# Shaping a minibinder for MsrA, substitution by substitution

The target is peptide methionine sulfoxide reductase MsrA from Bacteroidales, an enzyme that repairs oxidized methionine.

Target sequence: MIKAAIEKCSQVDIYHAPEDCSIEVGIFACGCFWGAQHQFQKQPGVLNTLAGYTGDKEAFPSYADVRGHKTHHVEAVIVEFNPQQVSYESLCKLFFEIHDPAQTDGVGPDLRPQYRSCIFYRNESQKQTAEHVTELLRSKGDEVNTLLLPEETFYIGEAYHQHYYEKTDGEPYCHLRTKKF

Starting minibinder, 75 residues: PPPPYDPADAREDLSRLSSSLRELAAHAPDEFRPRAREVIEKVEAWDDGDPEEFHEIYRELRDLLREVYDRLQNQ

In silico complex, binder last:
Amino acid sequence: MIKAAIEKCSQVDIYHAPEDCSIEVGIFACGCFWGAQHQFQKQPGVLNTLAGYTGDKEAFPSYADVRGHKTHHVEAVIVEFNPQQVSYESLCKLFFEIHDPAQTDGVGPDLRPQYRSCIFYRNESQKQTAEHVTELLRSKGDEVNTLLLPEETFYIGEAYHQHYYEKTDGEPYCHLRTKKF
Amino acid sequence: PPPPYDPADAREDLSRLSSSLRELAAHAPDEFRPRAREVIEKVEAWDDGDPEEFHEIYRELRDLLREVYDRLQNQ
Repeated sequence: MIKAAIEKCSQVDIYHAPEDCSIEVGIFACGCFWGAQHQFQKQPGVLNTLAGYTGDKEAFPSYADVRGHKTHHVEAVIVEFNPQQVSYESLCKLFFEIHDPAQTDGVGPDLRPQYRSCIFYRNESQKQTAEHVTELLRSKGDEVNTLLLPEETFYIGEAYHQHYYEKTDGEPYCHLRTKKF
Repeated sequence: PPPPYDPADAREDLSRLSSSLRELAAHAPDEFRPRAREVIEKVEAWDDGDPEEFHEIYRELRDLLREVYDRLQNQ
């Protein structure tokens, strides 16, 4: 009874990857998730995105908790994609092209711990791909301080934050894409 | 910059958290049931034209949900 209730609650508020093997999931943290979600969502082959919080143990963090540094969660984006249409490597390249991975405590004008540059890999293949793309940048002389971490529980962000720029017809001032590959 | 207020998003967030709180409080120590009922009644009475009231209720829901969840996880 109690375990079933907790499991049902976690199905609503905690992200669970689809069981469909034709869908792959990437988890990217590159600053304010409004701009990051915008960039990933518009890539062909991306099927769905969710903005949220991950990287710490505190359950059900709110935006205010994360922004106020009451947890060590970072703002992150779930990216569900069809690997026949877009590769995880291409998404890693997009990740690095939309922020400055040399910054250790934020992205551009948003220098806060919740904006830490991270890739949360879900398996060894993703880890190796993220390491490869990182090395491509470093071989060109770029400083890359992105943390490559194993996945943790991802808490789905408030509906207000989902697809923010599409809903407000706004323009991102950060996360402008710059060719790096 | 001030966030735009969208009553449909606010309703969705309040509904989602209310559903989770209702489910977990049914299995929690008795002290949580009147507290959960009080907050859920605020959601039911909420006028979707008032963003300040939305933020207050949302905070109360989230805080109580976390408290109940943590209690159940530590049993």

The site on MsrA joins three stretches: Ile2 to Ile14, Glu58 to Arg67, and Ile156 to Lys167. It mixes nonpolar side chains with several acidic ones.

All structures and effects on binding described here come from computational prediction, and none was measured in a laboratory. Each design is built on the best one so far, called the working design, and compared with it. The starting binder has no reliable placement on the target.

## S20N/E23Q/Y69L

What do two amides in the binder's helix 1 and a leucine in helix 3 accomplish? S20N/E23Q/Y69L is expected to be a weaker binder, so the starting sequence stays. Neither version can be placed reliably, which leaves no contacts to explain the difference.

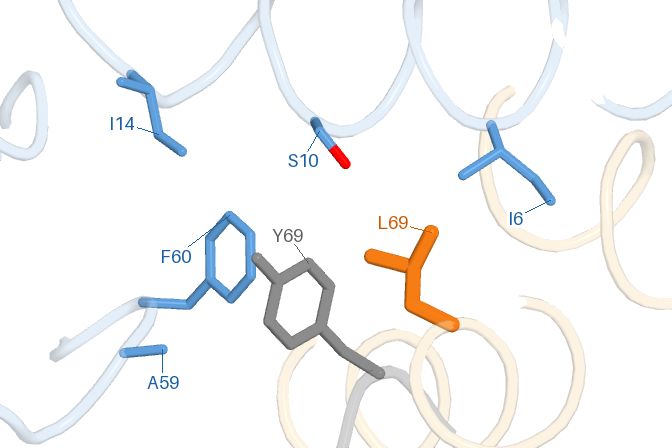
Y69L near the target's Ile6, Ile14 and Phe60, with the old side chain in gray, the new one in orange and target residues in blue. Dashes in these pictures mark polar contacts in a single prediction; some don't hold up in repeat predictions, and the text doesn't count them.

## L24F/R62F/L65M

How does the binder fare with phenylalanines in helices 1 and 3, plus a methionine? Weaker binding is expected of L24F/R62F/L65M, and it is set aside. The design trades a positive charge for nonpolar surface, but its position remains uncertain, so the cause is unclear.

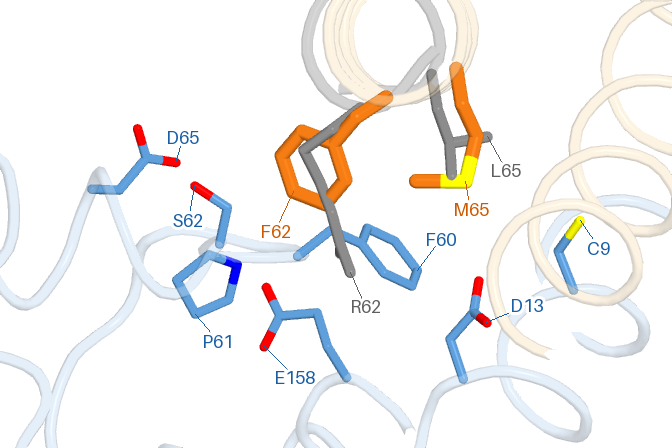
R62F and L65M near the target's Cys9, Phe60, Ser62 and Asp65.

## P3M/L24M/R59Q

What if methionines enter the N-terminal loop and helix 1, and glutamine enters helix 3? P3M/L24M/R59Q is expected to be a stronger binder and becomes the working design.

A defined interface now appears. Binder Met3 rests against the target's Tyr160 and His161, binder Met24 meets target Cys9, and binder Gln59 hydrogen-bonds to the target's Ser62 and Asp65. Flexible methionine can adapt to uneven surfaces, and glutamine both donates and accepts hydrogen bonds. Each reaches a different stretch of the site, and none can be credited alone.

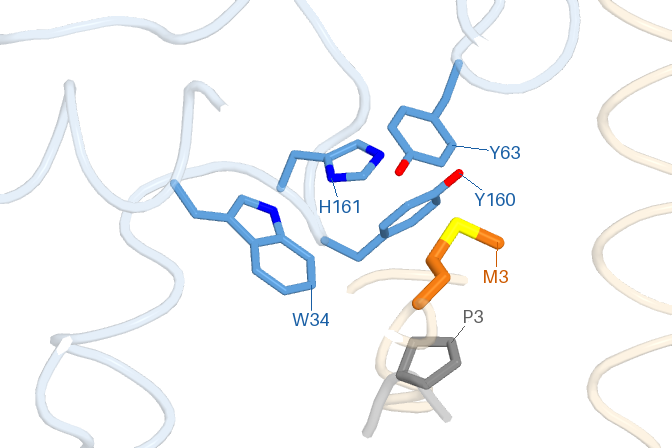
P3M beside the target's Trp34, Tyr63, Tyr160 and His161.

## P2W/P4Y/D13H

Do aromatic rings suit the binder's loop and position 13 of helix 1? P2W/P4Y/D13H is expected to be a much weaker binder and is dropped.

The complex loses its defined arrangement. Binder Pro2 only grazed target Trp34, but binder Pro4 lay against the target's Trp34 and Tyr164. Binder Asp13 fitted against the target's Glu158 and Ala159, hydrogen-bonding to the alanine's backbone. Large rings may crowd these spots, and removing prolines may loosen the loop.

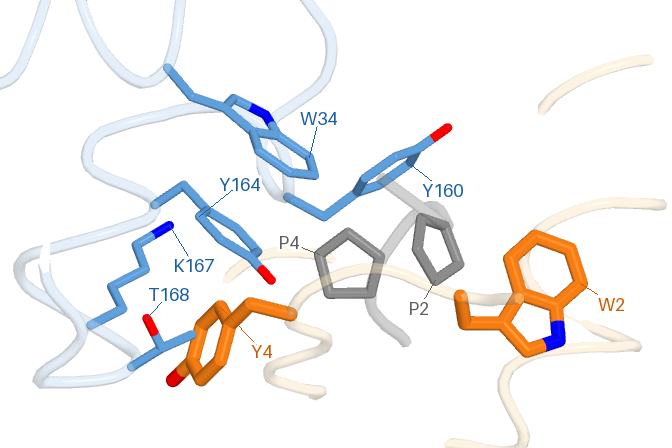
P4Y and P2W near the target's Trp34, Tyr160 and Tyr164.

## D13P/R16P/R62E

What follows from two prolines in helix 1 and a charge reversal in helix 3? The expectation for D13P/R16P/R62E is far weaker binding, and the working design stands.

No dependable placement survives. Along with its Asp13, the binder loses Arg16, which touched target Val12 and formed a salt bridge with target Asp13. Proline lacks the backbone NH that a helix relies on and probably distorts helix 1. Binder Arg62 lay on the target's Phe60 and Ser62, where glutamate might be repelled by nearby target Asp65.

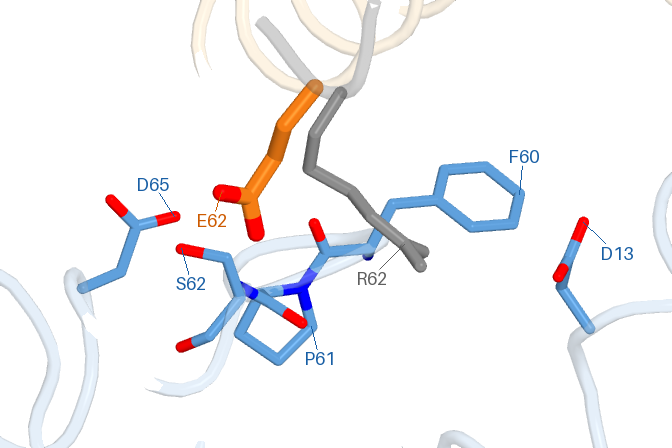
R62E laid onto the earlier design's pose, near the target's Phe60, Ser62 and Asp65.

## D13T/R16M

How do threonine and methionine fare at those same helix 1 positions? D13T/R16M is also expected to bind much more weakly and is discarded.

Even without proline, the binder cannot be positioned with confidence, which suggests that the original side chains matter. Methionine keeps much of the length of binder Arg16 but cannot form its salt bridge to target Asp13. The threonine may share the blame.

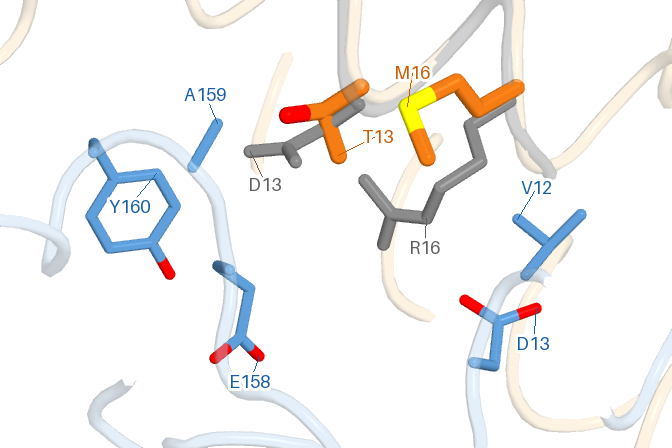
D13T and R16M laid onto the earlier design's pose, near the target's Val12, Asp13, Glu158 and Ala159.

## L17H/R62L

What happens when helix 1 gives up a leucine and helix 3 acquires one? L17H/R62L is expected to be a much stronger binder, and both substitutions join the working design.

Binder Leu17 scarcely reached target Asp13, whereas histidine sits against it and forms a hydrogen bond, giving the carboxylate a polar partner. Binder Leu62 keeps the arginine's contact with target Ser62 but loses the one with target Phe60. The new hydrogen bond is an appealing explanation, although the two substitutions are not tested separately.

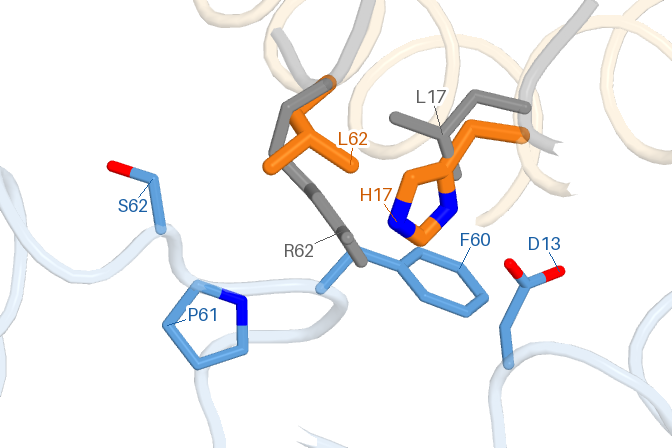
R62L and L17H with the target's Asp13, Phe60 and Ser62.

## Y58N/R66L/Y69V

How does helix 3 respond to three shorter side chains? Much weaker binding is expected from Y58N/R66L/Y69V, so it is not kept.

The binder no longer settles into a clear position. Its Tyr58 hydrogen-bonded to target Glu158, and its Tyr69 covered the target's Ile6, Ala59 and Phe60. Binder Arg66 formed salt bridges with the target's Glu58 and Asp65 and hydrogen-bonded to the target backbone at Ala59 and Phe60. Leucine cannot supply those polar interactions, and asparagine and valine probably lack the tyrosines' reach.

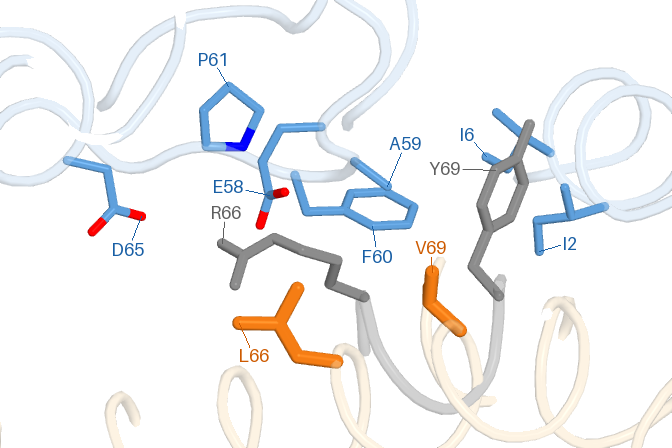
R66L and Y69V near the target's Ile6, Glu58, Phe60 and Asp65.

## P2I/Q59N/L65F

What comes of an isoleucine in the loop, with a shorter amide and a new ring in helix 3? P2I/Q59N/L65F is expected to be a far weaker binder and is left behind.

Binder Phe65 adds target Val12 to the leucine's contact with target Phe60, but the binder's Ile2 and Asn59 make no lasting contact. Asparagine is one carbon shorter than glutamine and may fall short of the target's Ser62 and Asp65. Elsewhere, binder Ser20 loses its hydrogen bond to target Asp13, and binder Arg66 loses part of its hold on the target's Glu58 and Ala59. A local gain can thus come with wider losses.

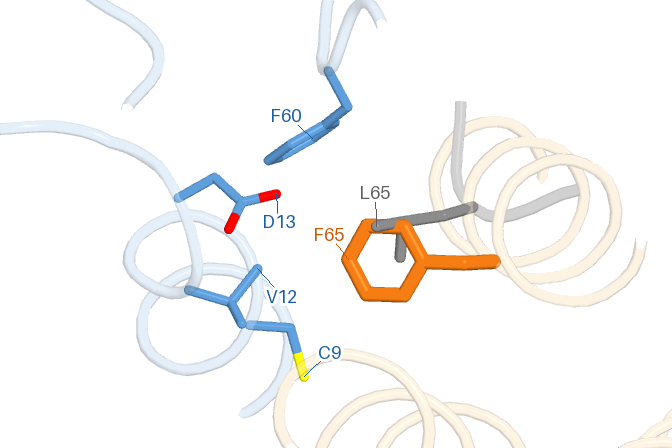
L65F beside the target's Val12 and Phe60.

## H17Y/L62W

Do larger aromatics suit binder positions 17 and 62? Expected binding is much weaker for H17Y/L62W, so histidine and leucine remain.

The binder's placement becomes uncertain. Tyrosine can donate a hydrogen bond, but from farther out than histidine, so it may overshoot target Asp13. Tryptophan may be too bulky where leucine met target Ser62.

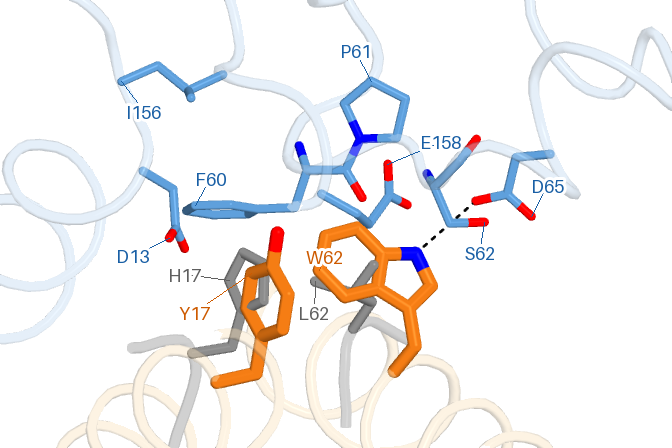
L62W and H17Y near the target's Asp13, Phe60 and Ser62.

## P1Q/D13T

What if threonine at binder position 13 is paired with glutamine at the N-terminus? P1Q/D13T is expected to be a weaker binder and is not adopted.

Binder Gln1 loses the proline's contact with target Trp34. Binder Thr13 still touches target Glu158 and bonds to the backbone of target Ala159, but no longer nestles against that alanine. Other contacts shift: binder Arg16 moves from target Val12 to target Ile156, and the binder's Met24 and Arg66 gain packing against target Phe60. Binder Gln59 loses its hydrogen bonds, which may outweigh those gains.

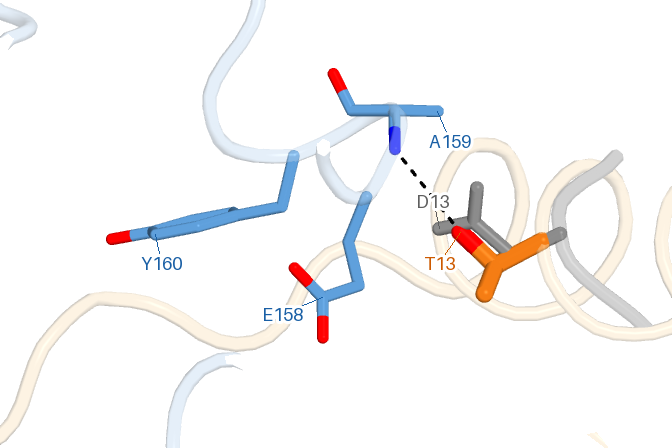
D13T beside the target's Glu158, Ala159 and Tyr160.

## F54T/L62I

How do two beta-branched residues fare in helix 3? F54T/L62I is expected to bind more weakly, leaving the working design unchanged.

Binder Phe54 leaned on target Tyr160, a contact that threonine does not keep. Binder Ile62 touches target Phe60 instead of target Ser62, and binder Glu23 gains a salt bridge with target Lys8. The decline may reflect lost packing or the lower helix preference of side chains that branch near the backbone.

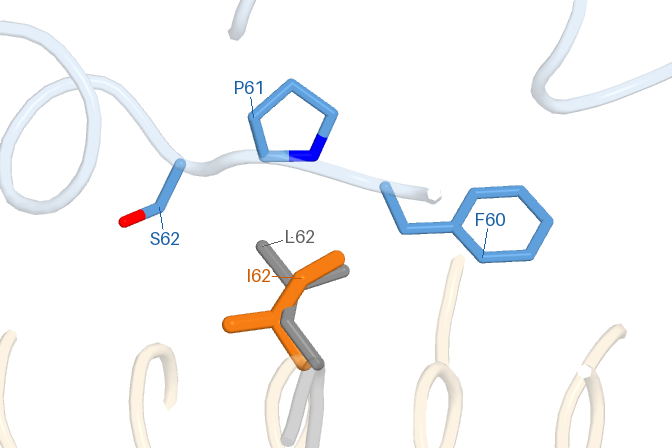
L62I beside the target's Phe60, Pro61 and Ser62.

## D13Y/Q59N

What does tyrosine in helix 1 do alongside asparagine in helix 3? D13Y/Q59N is expected to be a much weaker binder and is rejected.

No trustworthy arrangement emerges. The substitutions disturb hydrogen bonds on both helices, from binder Asp13 to target Ala159 and from binder Gln59 to the target's Ser62 and Asp65. Both designs containing Q59N fare badly, which hints that side-chain length matters there.

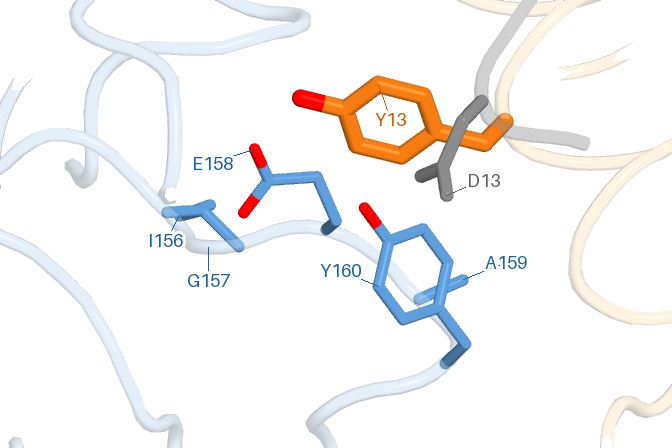
D13Y near the target's Glu158, Ala159 and Tyr160.

## S20H/Y58R/Q59K

What about histidine in helix 1 and two positive charges in helix 3? Far weaker binding is expected for S20H/Y58R/Q59K, and it goes no further.

The complex is again poorly defined. Binder Ser20 hydrogen-bonded to target Asp13 and the backbone of target Cys9, in a space that may be too tight for histidine. The binder's Tyr58 and Gln59 both bonded to target acids, so positive replacements look reasonable, but complementary charge may not make up for altered geometry.

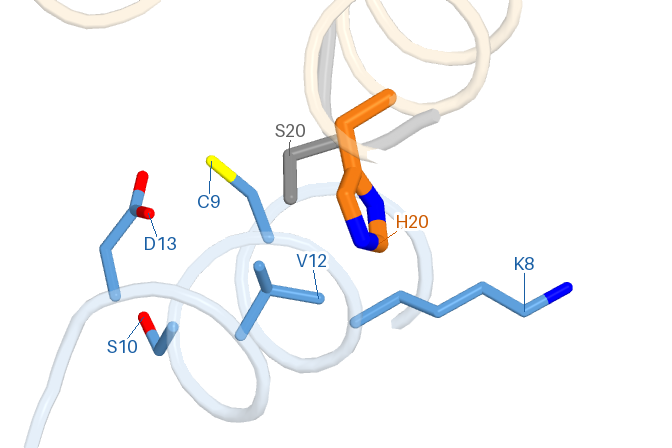
S20H near the target's Cys9, Val12 and Asp13.

## M3P/S20T

What if proline returns to the loop while helix 1 gains a threonine? M3P/S20T is expected to bind about as well as the working design, which is retained.

Binder Thr20 preserves the serine's hydroxyl and hydrogen bonds while adding packing against the target's Cys9 and Asp13. Binder Met3, by now against the target's Tyr63 and Tyr160, gives way to a proline touching the target's Trp34, Tyr160 and His161. Both substitutions appear tolerated, although opposing effects could cancel.

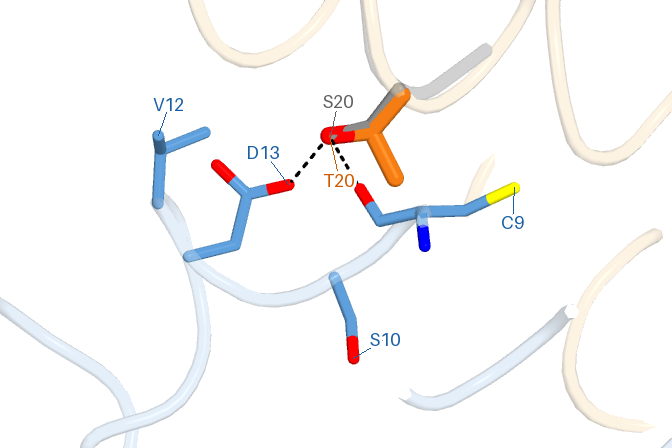
S20T beside the target's Cys9 and Asp13.

## E12S/M24I/F54Y

How do serine and isoleucine in helix 1 combine with tyrosine in helix 3? E12S/M24I/F54Y is expected to be a weaker binder and is set aside.

Binder Ser12 loses a marginal contact with target Ala159, while binder Tyr54 still meets target Tyr160. Binder Ile24 touches target Ile2, whereas methionine lay on the target's Cys9 and Ser10. Helix 1 seems to slip: its His17 and Ser20 find new partners but lose, respectively, packing and a hydrogen bond with target Asp13, and its His27 leaves target Ala5.

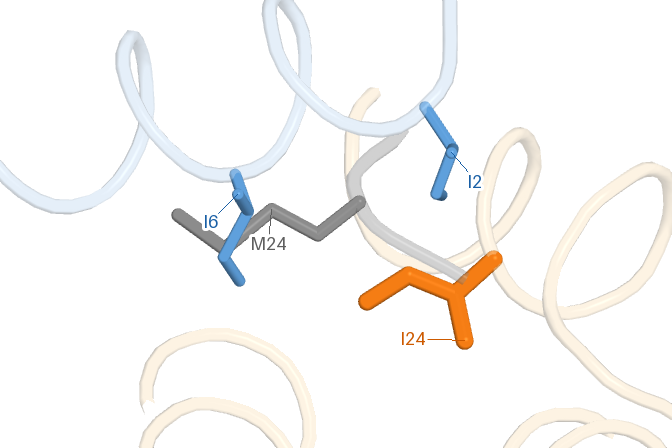
M24I near the target's Ile2 and Ile6, with the old binder laid onto the new pose.

## D9N/R16V/D70F

What is the effect of replacing three charged residues across helices 1 and 3? D9N/R16V/D70F is expected to bind far more weakly and is discarded.

The binder has no reliable position afterward. Its Asp9 formed a salt bridge with target Lys167, which neutral asparagine cannot reproduce. Its Arg16 paired with target Asp13 and hydrogen-bonded to the target backbone at Val12, Ile156 and Gly157, none of which valine's side chain can do. Binder Asp70 only brushed target Ala59, so the helix 1 losses are the likelier cause.

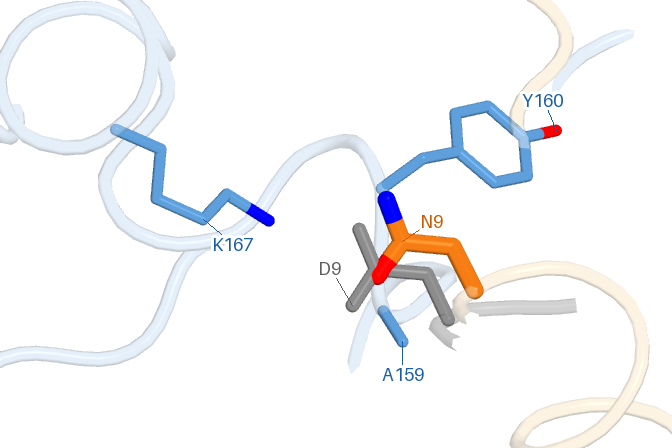
D9N near the target's Ala159, Tyr160 and Lys167.

## H27L/F54Y/R71W

Where does leucine in helix 1 lead, together with tyrosine and tryptophan in helix 3? H27L/F54Y/R71W is expected to be a stronger binder and becomes the working design.

Binder His27 touched target Ala5, and leucine reaches target Ile2 as well, matching a nonpolar side chain to a nonpolar patch. Binder Tyr54 loses the phenylalanine's contact with target Tyr160, and binder position 71 has no persistent target contact before or after. The leucine is the most visible explanation, but the others could act through the binder's own fold.

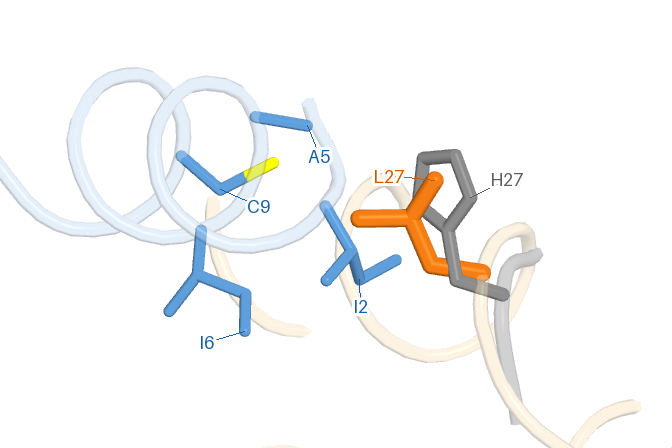
H27L beside the target's Ile2, Ala5 and Ile6.

## What the predictions favor on MsrA

The best design overall carries P3M/L17H/L24M/H27L/F54Y/R59Q/R62L/R71W. It is expected to be a much stronger binder than the start, with a confidently modelled interface.

Final sequence: PPMPYDPADAREDLSRHSSSLREMAALAPDEFRPRAREVIEKVEAWDDGDPEEYHEIYQELLDLLREVYDWLQNQ

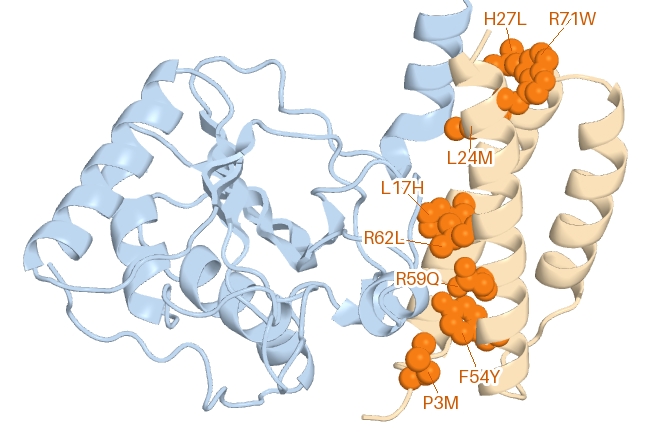
The whole final complex, with the target in pale blue, the binder in pale orange and side chains that differ from the start as orange spheres.

Because substitutions came in groups, preferences at single positions are inferences. On the binder's helix 1, the predictions favor a polar stretch followed by a nonpolar one. The binder offers Asp9 to target Lys167, Asp13 and Arg16 to the target backbone, and His17 and a small hydroxyl residue at position 20 to target Asp13. Its Met24 and Leu27 then cover the target's N-terminal helix.

On the binder's helix 3, they favor long hydrogen-bonding side chains, with Tyr58, Gln59 and Arg66 reaching the target's acids. Leucine suits binder position 62, and the binder's Leu65 and Tyr69 lie against target Phe60. In the binder's loop, prolines meet the target's aromatic residues, and position 3 appears to accept methionine or proline.

The predictions disfavor prolines within helix 1, added bulky rings at binder positions 13, 20 and 62, tyrosine at 17, and shorter replacements for the binder's Arg16, Tyr58, Gln59, Arg66 or Tyr69. Above all, they favor adding nonpolar contact where it leaves the hydrogen bonds to the target's acids and backbone intact.